Mutating a minibinder against an antirestriction protein from Curvibacter

Target sequence: MSSASQPLPGTGTVAVHVVPTQHRSTLLSHLFGFPDATHFESLVYNWGQTFIVEGNRDDWEFVRLSNQGLYLFPGRDPARPVRLKIDGSGFDEEMPSHVAGIVVTCVALSYLHQMGSEQAHRHTQKLSDYFVRLQSASQISRALQGLF

Starting binder sequence: SLPPNWDELSVEEIRQLLRDQGIDTEPLDLFVEFLAEVDPALAGAPFSKEARSRYGTLQIFDGDLVIVFPSEEAMDRFVEFRDRRR

Co-folded model of the target and the binder:
Amino acid sequence: MSSASQPLPGTGTVAVHVVPTQHRSTLLSHLFGFPDATHFESLVYNWGQTFIVEGNRDDWEFVRLSNQGLYLFPGRDPARPVRLKIDGSGFDEEMPSHVAGIVVTCVALSYLHQMGSEQAHRHTQKLSDYFVRLQSASQISRALQGLF
Amino acid sequence: SLPPNWDELSVEEIRQLLRDQGIDTEPLDLFVEFLAEVDPALAGAPFSKEARSRYGTLQIFDGDLVIVFPSEEAMDRFVEFRDRRR
Repeated sequence: MSSASQPLPGTGTVAVHVVPTQHRSTLLSHLFGFPDATHFESLVYNWGQTFIVEGNRDDWEFVRLSNQGLYLFPGRDPARPVRLKIDGSGFDEEMPSHVAGIVVTCVALSYLHQMGSEQAHRHTQKLSDYFVRLQSASQISRALQGLF
Repeated sequence: SLPPNWDELSVEEIRQLLRDQGIDTEPLDLFVEFLAEVDPALAGAPFSKEARSRYGTLQIFDGDLVIVFPSEEAMDRFVEFRDRRR
């Protein structure tokens, strides 16, 4: 049963909040609990180091979504391109750091879910609901197909 | 993307810039309406430092206009406003 309140593609208002550094660990602990909060953060940084082969893969920022989802992105400048490469699948494309961040965050959530976190599963759904509205939705989906 | 001094432009100037780029202007219009409801004194200066620091600012992300909120509370207030109108 689809919601009658859901907007048409490309017509809805997207609302986000960039999380200040001092609030990040409290937010992660609230969302995932200990020790999963620490595992999630480490997974994002580690997969970011693995997949981002050109561009800034440090200086991660946190983005809170209006549906209470979360993703991280590297490099402080969300539009700055990075090159994302996934050796096993042949995916090798340039994209804005926000887009790469969504991919890396999805991977981290998937792994945390496999480790037993139902919150990670719920957050995967929230992030997916957000990124299907983006211009880069198909690129994100193609990158994620190569990982699973 | 918005020009460097976009916050000194009028709402109509920003709307035209967005239309020229093919970007949906609904978030701009809804944000201005939101300000008129929650802080009428700032409704005439929606891009001022005070409006941005308390309620939110505009950015273009991946071809869409988004509102970037200074806090989760500000975002939640906007979402409640948006949902009441839809």

All structures and effects described here come from a structural model, and are plausible predictions that no measurement has verified.

The first candidate is L65A, and predicted binding is unchanged. Leucine and alanine at this position in the binder's second strand both only graze target V14, so the larger side chain seems to add little. The starting design remains the parent.

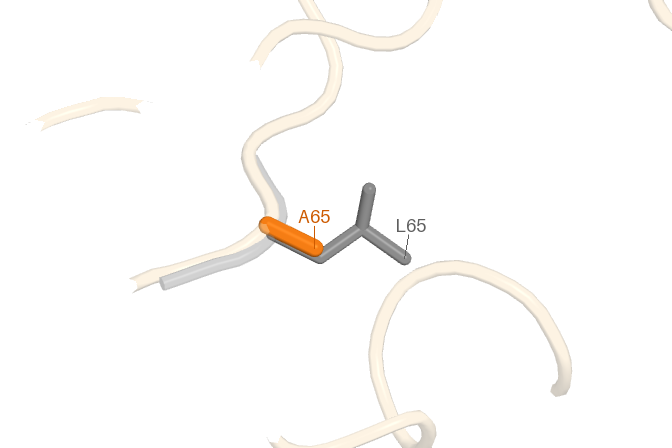
Binder mutation L65A, with the old side chain gray and the new one orange; target residues, blue in the close-ups, are too distant to be drawn here. These views use one predicted model apiece and draw its polar contacts as dashes; the discussion ignores those that don't recur across predictions.

F61Y+M75Q+F78Y is predicted to impair binding. In the parent's fourth helix, M75 lies against target A15, V16, H17, R64, L65 and S66, and F78 against target T13 and A15. Binder F61, in the first strand, makes only glancing contacts. All three replacements add polarity, which may be costly to bury, but no reliable pose emerges to show which matters.

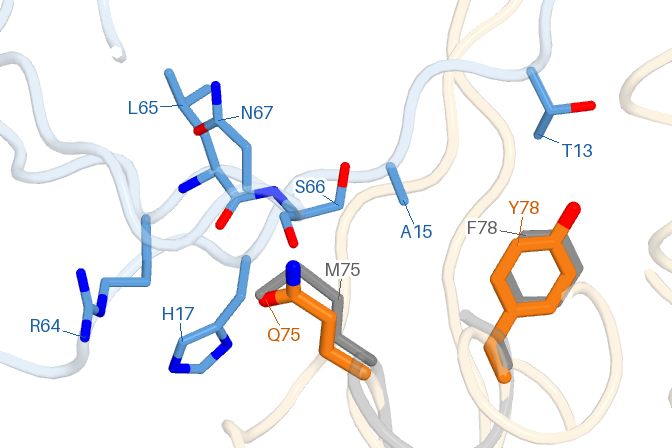
M75Q+F78Y laid onto the parent's pose, near target T13, A15, H17 and R64 to N67.

With F61K+S71P, predicted binding is reduced, and the binder's placement is uncertain. Lysine brings a charge where the ring brushed target Y71, H98, Y130 and L134, while proline constrains a binder loop beside target H17. Either could be responsible.

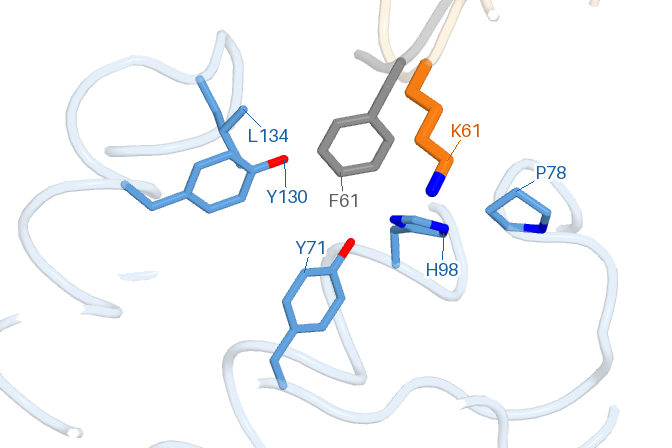
F61K laid onto the parent's pose, among target Y71, P78, H98, Y130 and L134.

E26K+L30I+I67T is expected to hurt. Binder E26 and L30, in the second helix, lie at the fringe near target T13, while binder I67 pairs its backbone with target V14 and V16. Threonine could make those same hydrogen bonds, so the old contacts do not explain the loss, and the candidate has no dependable pose.

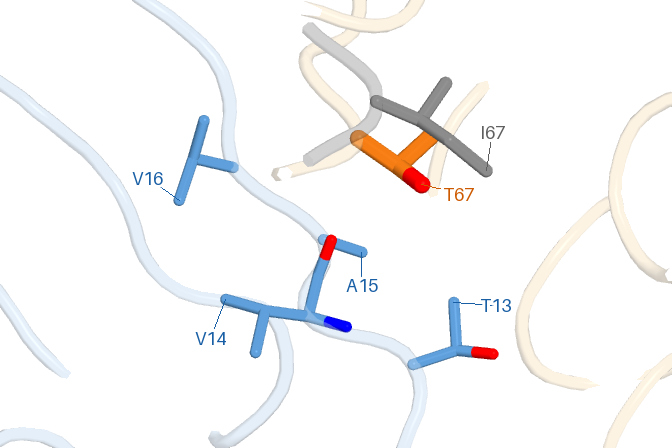
I67T laid onto the parent's pose, beside target T13 to V16.

E26S leaves predicted binding unchanged. The glutamate only skims target T11, G12 and T13, and serine makes no lasting contact, suggesting that this fringe contact is dispensable. The parent stays.

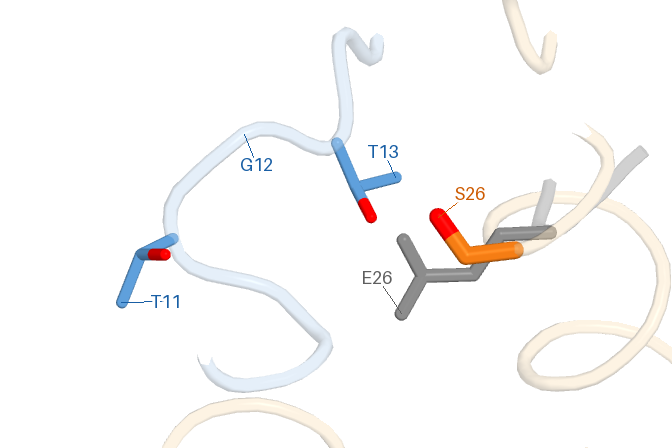
E26S beside target T11, G12 and T13.

M75F is predicted to improve binding. Phenylalanine covers the same patch as methionine, target A15 to H17 and R64 to S66. With no new partners, the gain may come from a broad, rigid ring fitting that surface more closely. This candidate becomes the parent.

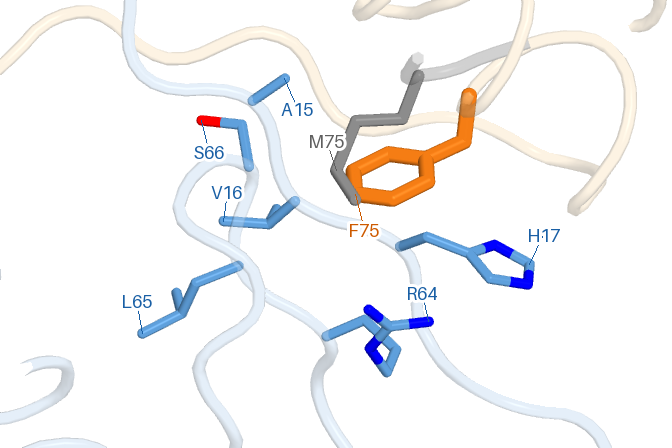
M75F against target A15 to H17 and R64 to S66.

V79A is predicted to destabilize the complex severely. The valine, a helical turn beyond binder F75, rests on target S66, and with alanine the model finds no convincing arrangement. Lost packing may contribute, though the effect is large for so modest a contact.

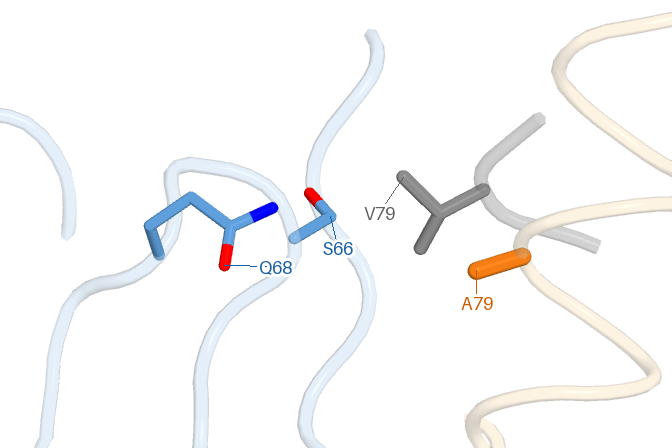
V79A near target S66 and Q68.

Predicted binding is sharply reduced by S71E+F75Y, and the pose becomes unreliable. Tyrosine adds a hydroxyl to the ring covering the patch around target A15 and L65, and glutamate puts a charge in the loop beside target H17. Crowding or burial of a polar group is plausible, but neither mutation is isolated.

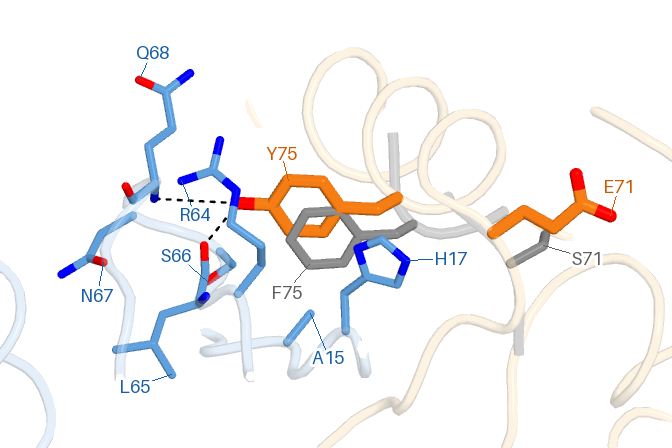
S71E+F75Y near target A15, H17 and R64 to Q68.

F69P+S71P+F75M is expected to hurt badly. Binder F69 packs against target A15, and its backbone hydrogen-bonds to target V16 and H17. Proline has no amide hydrogen and fits strands poorly, making F69P a natural suspect. However, the candidate also repeats S71P and undoes M75F, and gives no trustworthy pose to separate them.

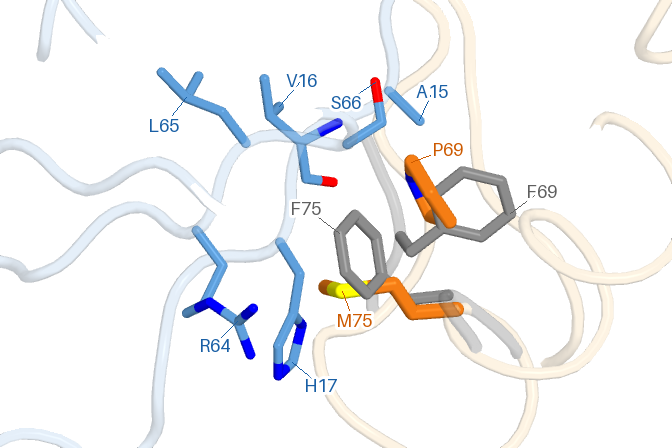
F69P+F75M laid onto the parent's pose, by target A15 to H17 and R64 to S66.

D62L+D64F is predicted to impair binding greatly, leaving no well-defined complex. In the parent, loop residue D62 hydrogen-bonds to target Q135 and S136, and D64, in the second strand, forms a salt bridge with target R133. Hydrocarbon side chains can replace neither side-chain interaction, which probably accounts for the loss.

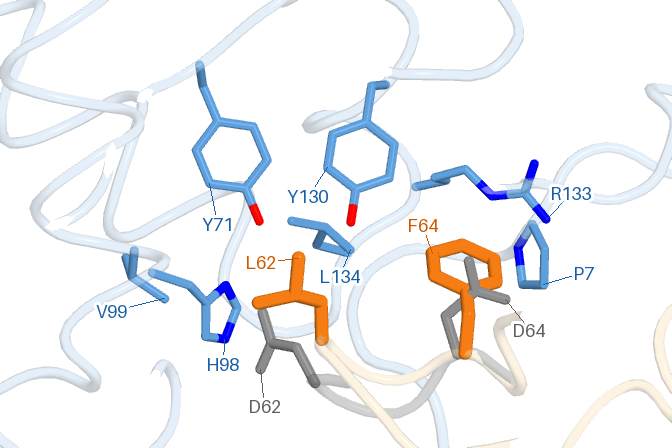
D62L+D64F laid onto the parent's pose, near target H98, V99, Y130, R133 and L134.

For D64N, predicted binding is improved. The salt bridge to target R133 gives way to a hydrogen bond with that residue's backbone. Binder D62 also gains a hydrogen bond to target H98, and binder V66 gains packing on target V16. A neutral amide may suit this spot because it can donate hydrogen bonds and costs less to bury than a charge. The mutation is carried forward.

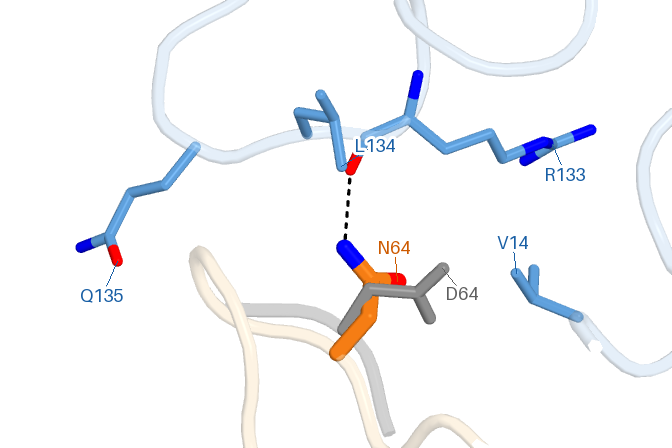
D64N near target V14, R133, L134 and Q135.

F61L+V66I is predicted to stabilize the complex. Binder F61 packs on target P78 and H98 in the parent, and leucine keeps only H98. In the second strand, isoleucine retains the valine's contact with target V14 but not V16. Binder I67 gains packing on target T13, while binder D62 loses its bond to target H98. These contacts do not clearly explain the gain, and neither mutation can take sole credit. Both enter the parent.

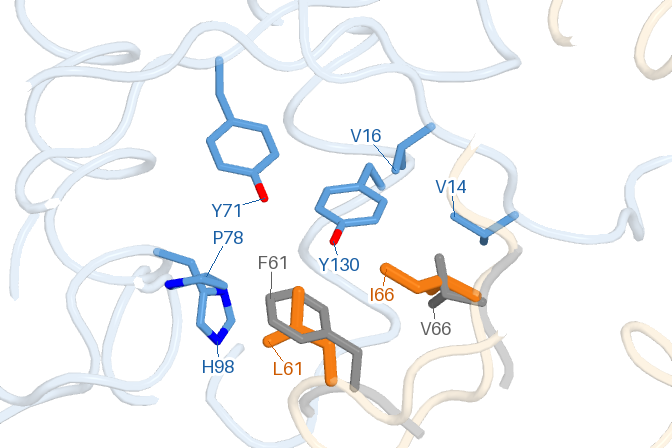
F61L+V66I among target V14, V16, Y71, P78, H98 and Y130.

D24S+L30I+F75M is expected to help. Binder position 24, in a loop, has no steady target contact either way, and isoleucine at 30 loosens the leucine's contact with target T13. Methionine covers the same patch as the ring it replaces. Elsewhere, binder I66 reaches target V16, and a backbone hydrogen bond to target H17 passes from binder E72 to S71. Binder D76 loses a salt bridge to target R64, and binder V79 leaves target S66. The binder may settle slightly differently, but this does not show that methionine itself beats phenylalanine. All three mutations are kept.

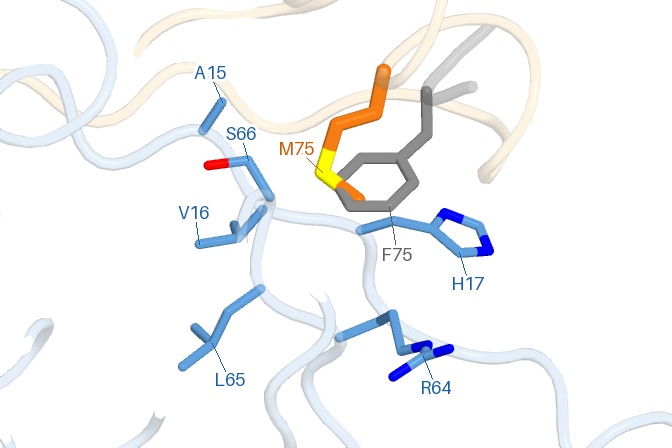
F75M against target A15 to H17 and R64 to S66.

Predicted binding is unchanged with M75K. Lysine keeps the methionine's packing except on target S66, and adds a hydrogen bond to the backbone of target L65. Binder D76 now bonds to target Q68, and binder V79 returns to target S66. The long aliphatic stem apparently stands in for methionine while the polar tip finds a partner. The parent keeps M75.

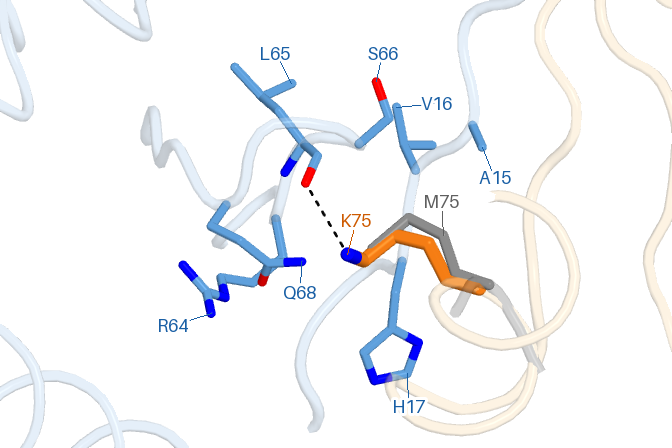
M75K near target A15 to H17, R64 to S66, and Q68.

I67M is predicted to impair binding. The backbone hydrogen bonds to target V14 and V16 persist, so the contacts offer no direct explanation. Isoleucine's branched side chain may support the binder's strand better than flexible methionine does. The parent is retained.

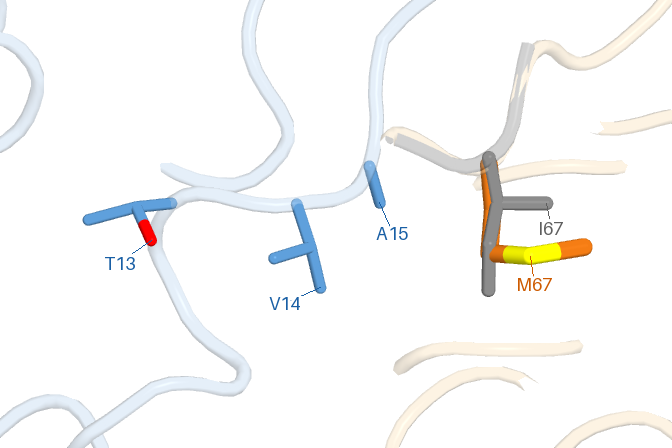
I67M beside target T13, V14 and A15.

With L65V+I67F+E72I, predicted binding is greatly reduced. Valine at 65 barely reaches target V14, and phenylalanine at 67 keeps the strand pairing while adding packing on target T13. In the fourth helix, isoleucine at 72 touches target H17 and R64 but gives up the glutamate's salt bridge to R64. That loss and the removal of binder I67 are both plausible causes, and the added packing does not compensate.

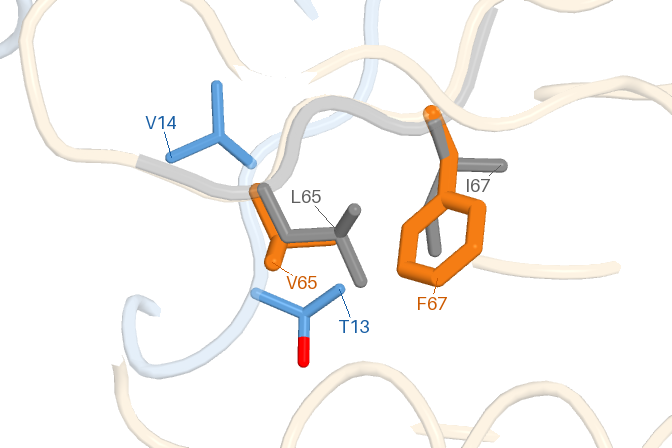
L65V+I67F beside target T13 and V14.

The best design is the parent produced by D24S+L30I+F75M. It differs from the start by D24S+L30I+F61L+D64N+V66I, has a confidently modelled interface, and is predicted to bind much better.

Final binder sequence: SLPPNWDELSVEEIRQLLRDQGISTEPLDIFVEFLAEVDPALAGAPFSKEARSRYGTLQILDGNLIIVFPSEEAMDRFVEFRDRRR

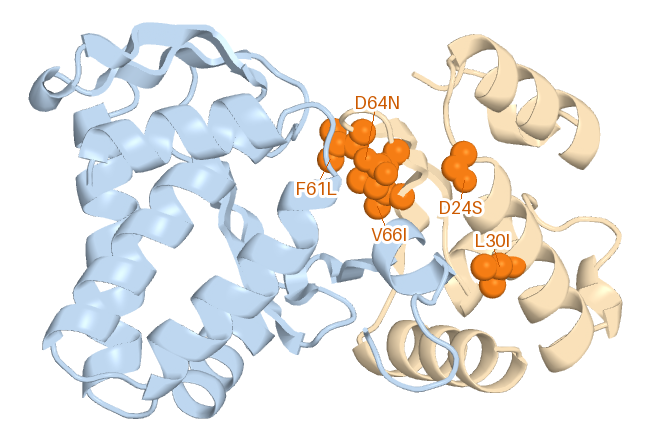
The final complex, with the target pale blue, the binder pale orange and side chains that differ from the start as orange spheres.

The predictions favor a binder that pairs a strand with target V14 to H17 through the backbone of positions 67 and 69, supported by hydrophobic I66, V68 and F69. Isoleucine is preferred at 67, and proline is best avoided at 69 and 71, although it appears only in combinations.

Over target A15 to H17 and R64 to S66, binder position 75 favors substantial nonpolar surface: methionine, phenylalanine or the stem of lysine. Glutamine and tyrosine there occur only in poorer combinations. Nearby, the predictions support keeping binder E72 opposite target R64, F78 against target T13 and A15, and valine over alanine at 79.

Toward target R133 to S136, they favor small hydrogen-bonding side chains, aspartate at binder 62 and asparagine at 64, and disfavor making both hydrophobic. Beside target P78 and H98, binder 61 accommodates leucine or phenylalanine. Binder positions 26 and 65 can be trimmed with little predicted effect.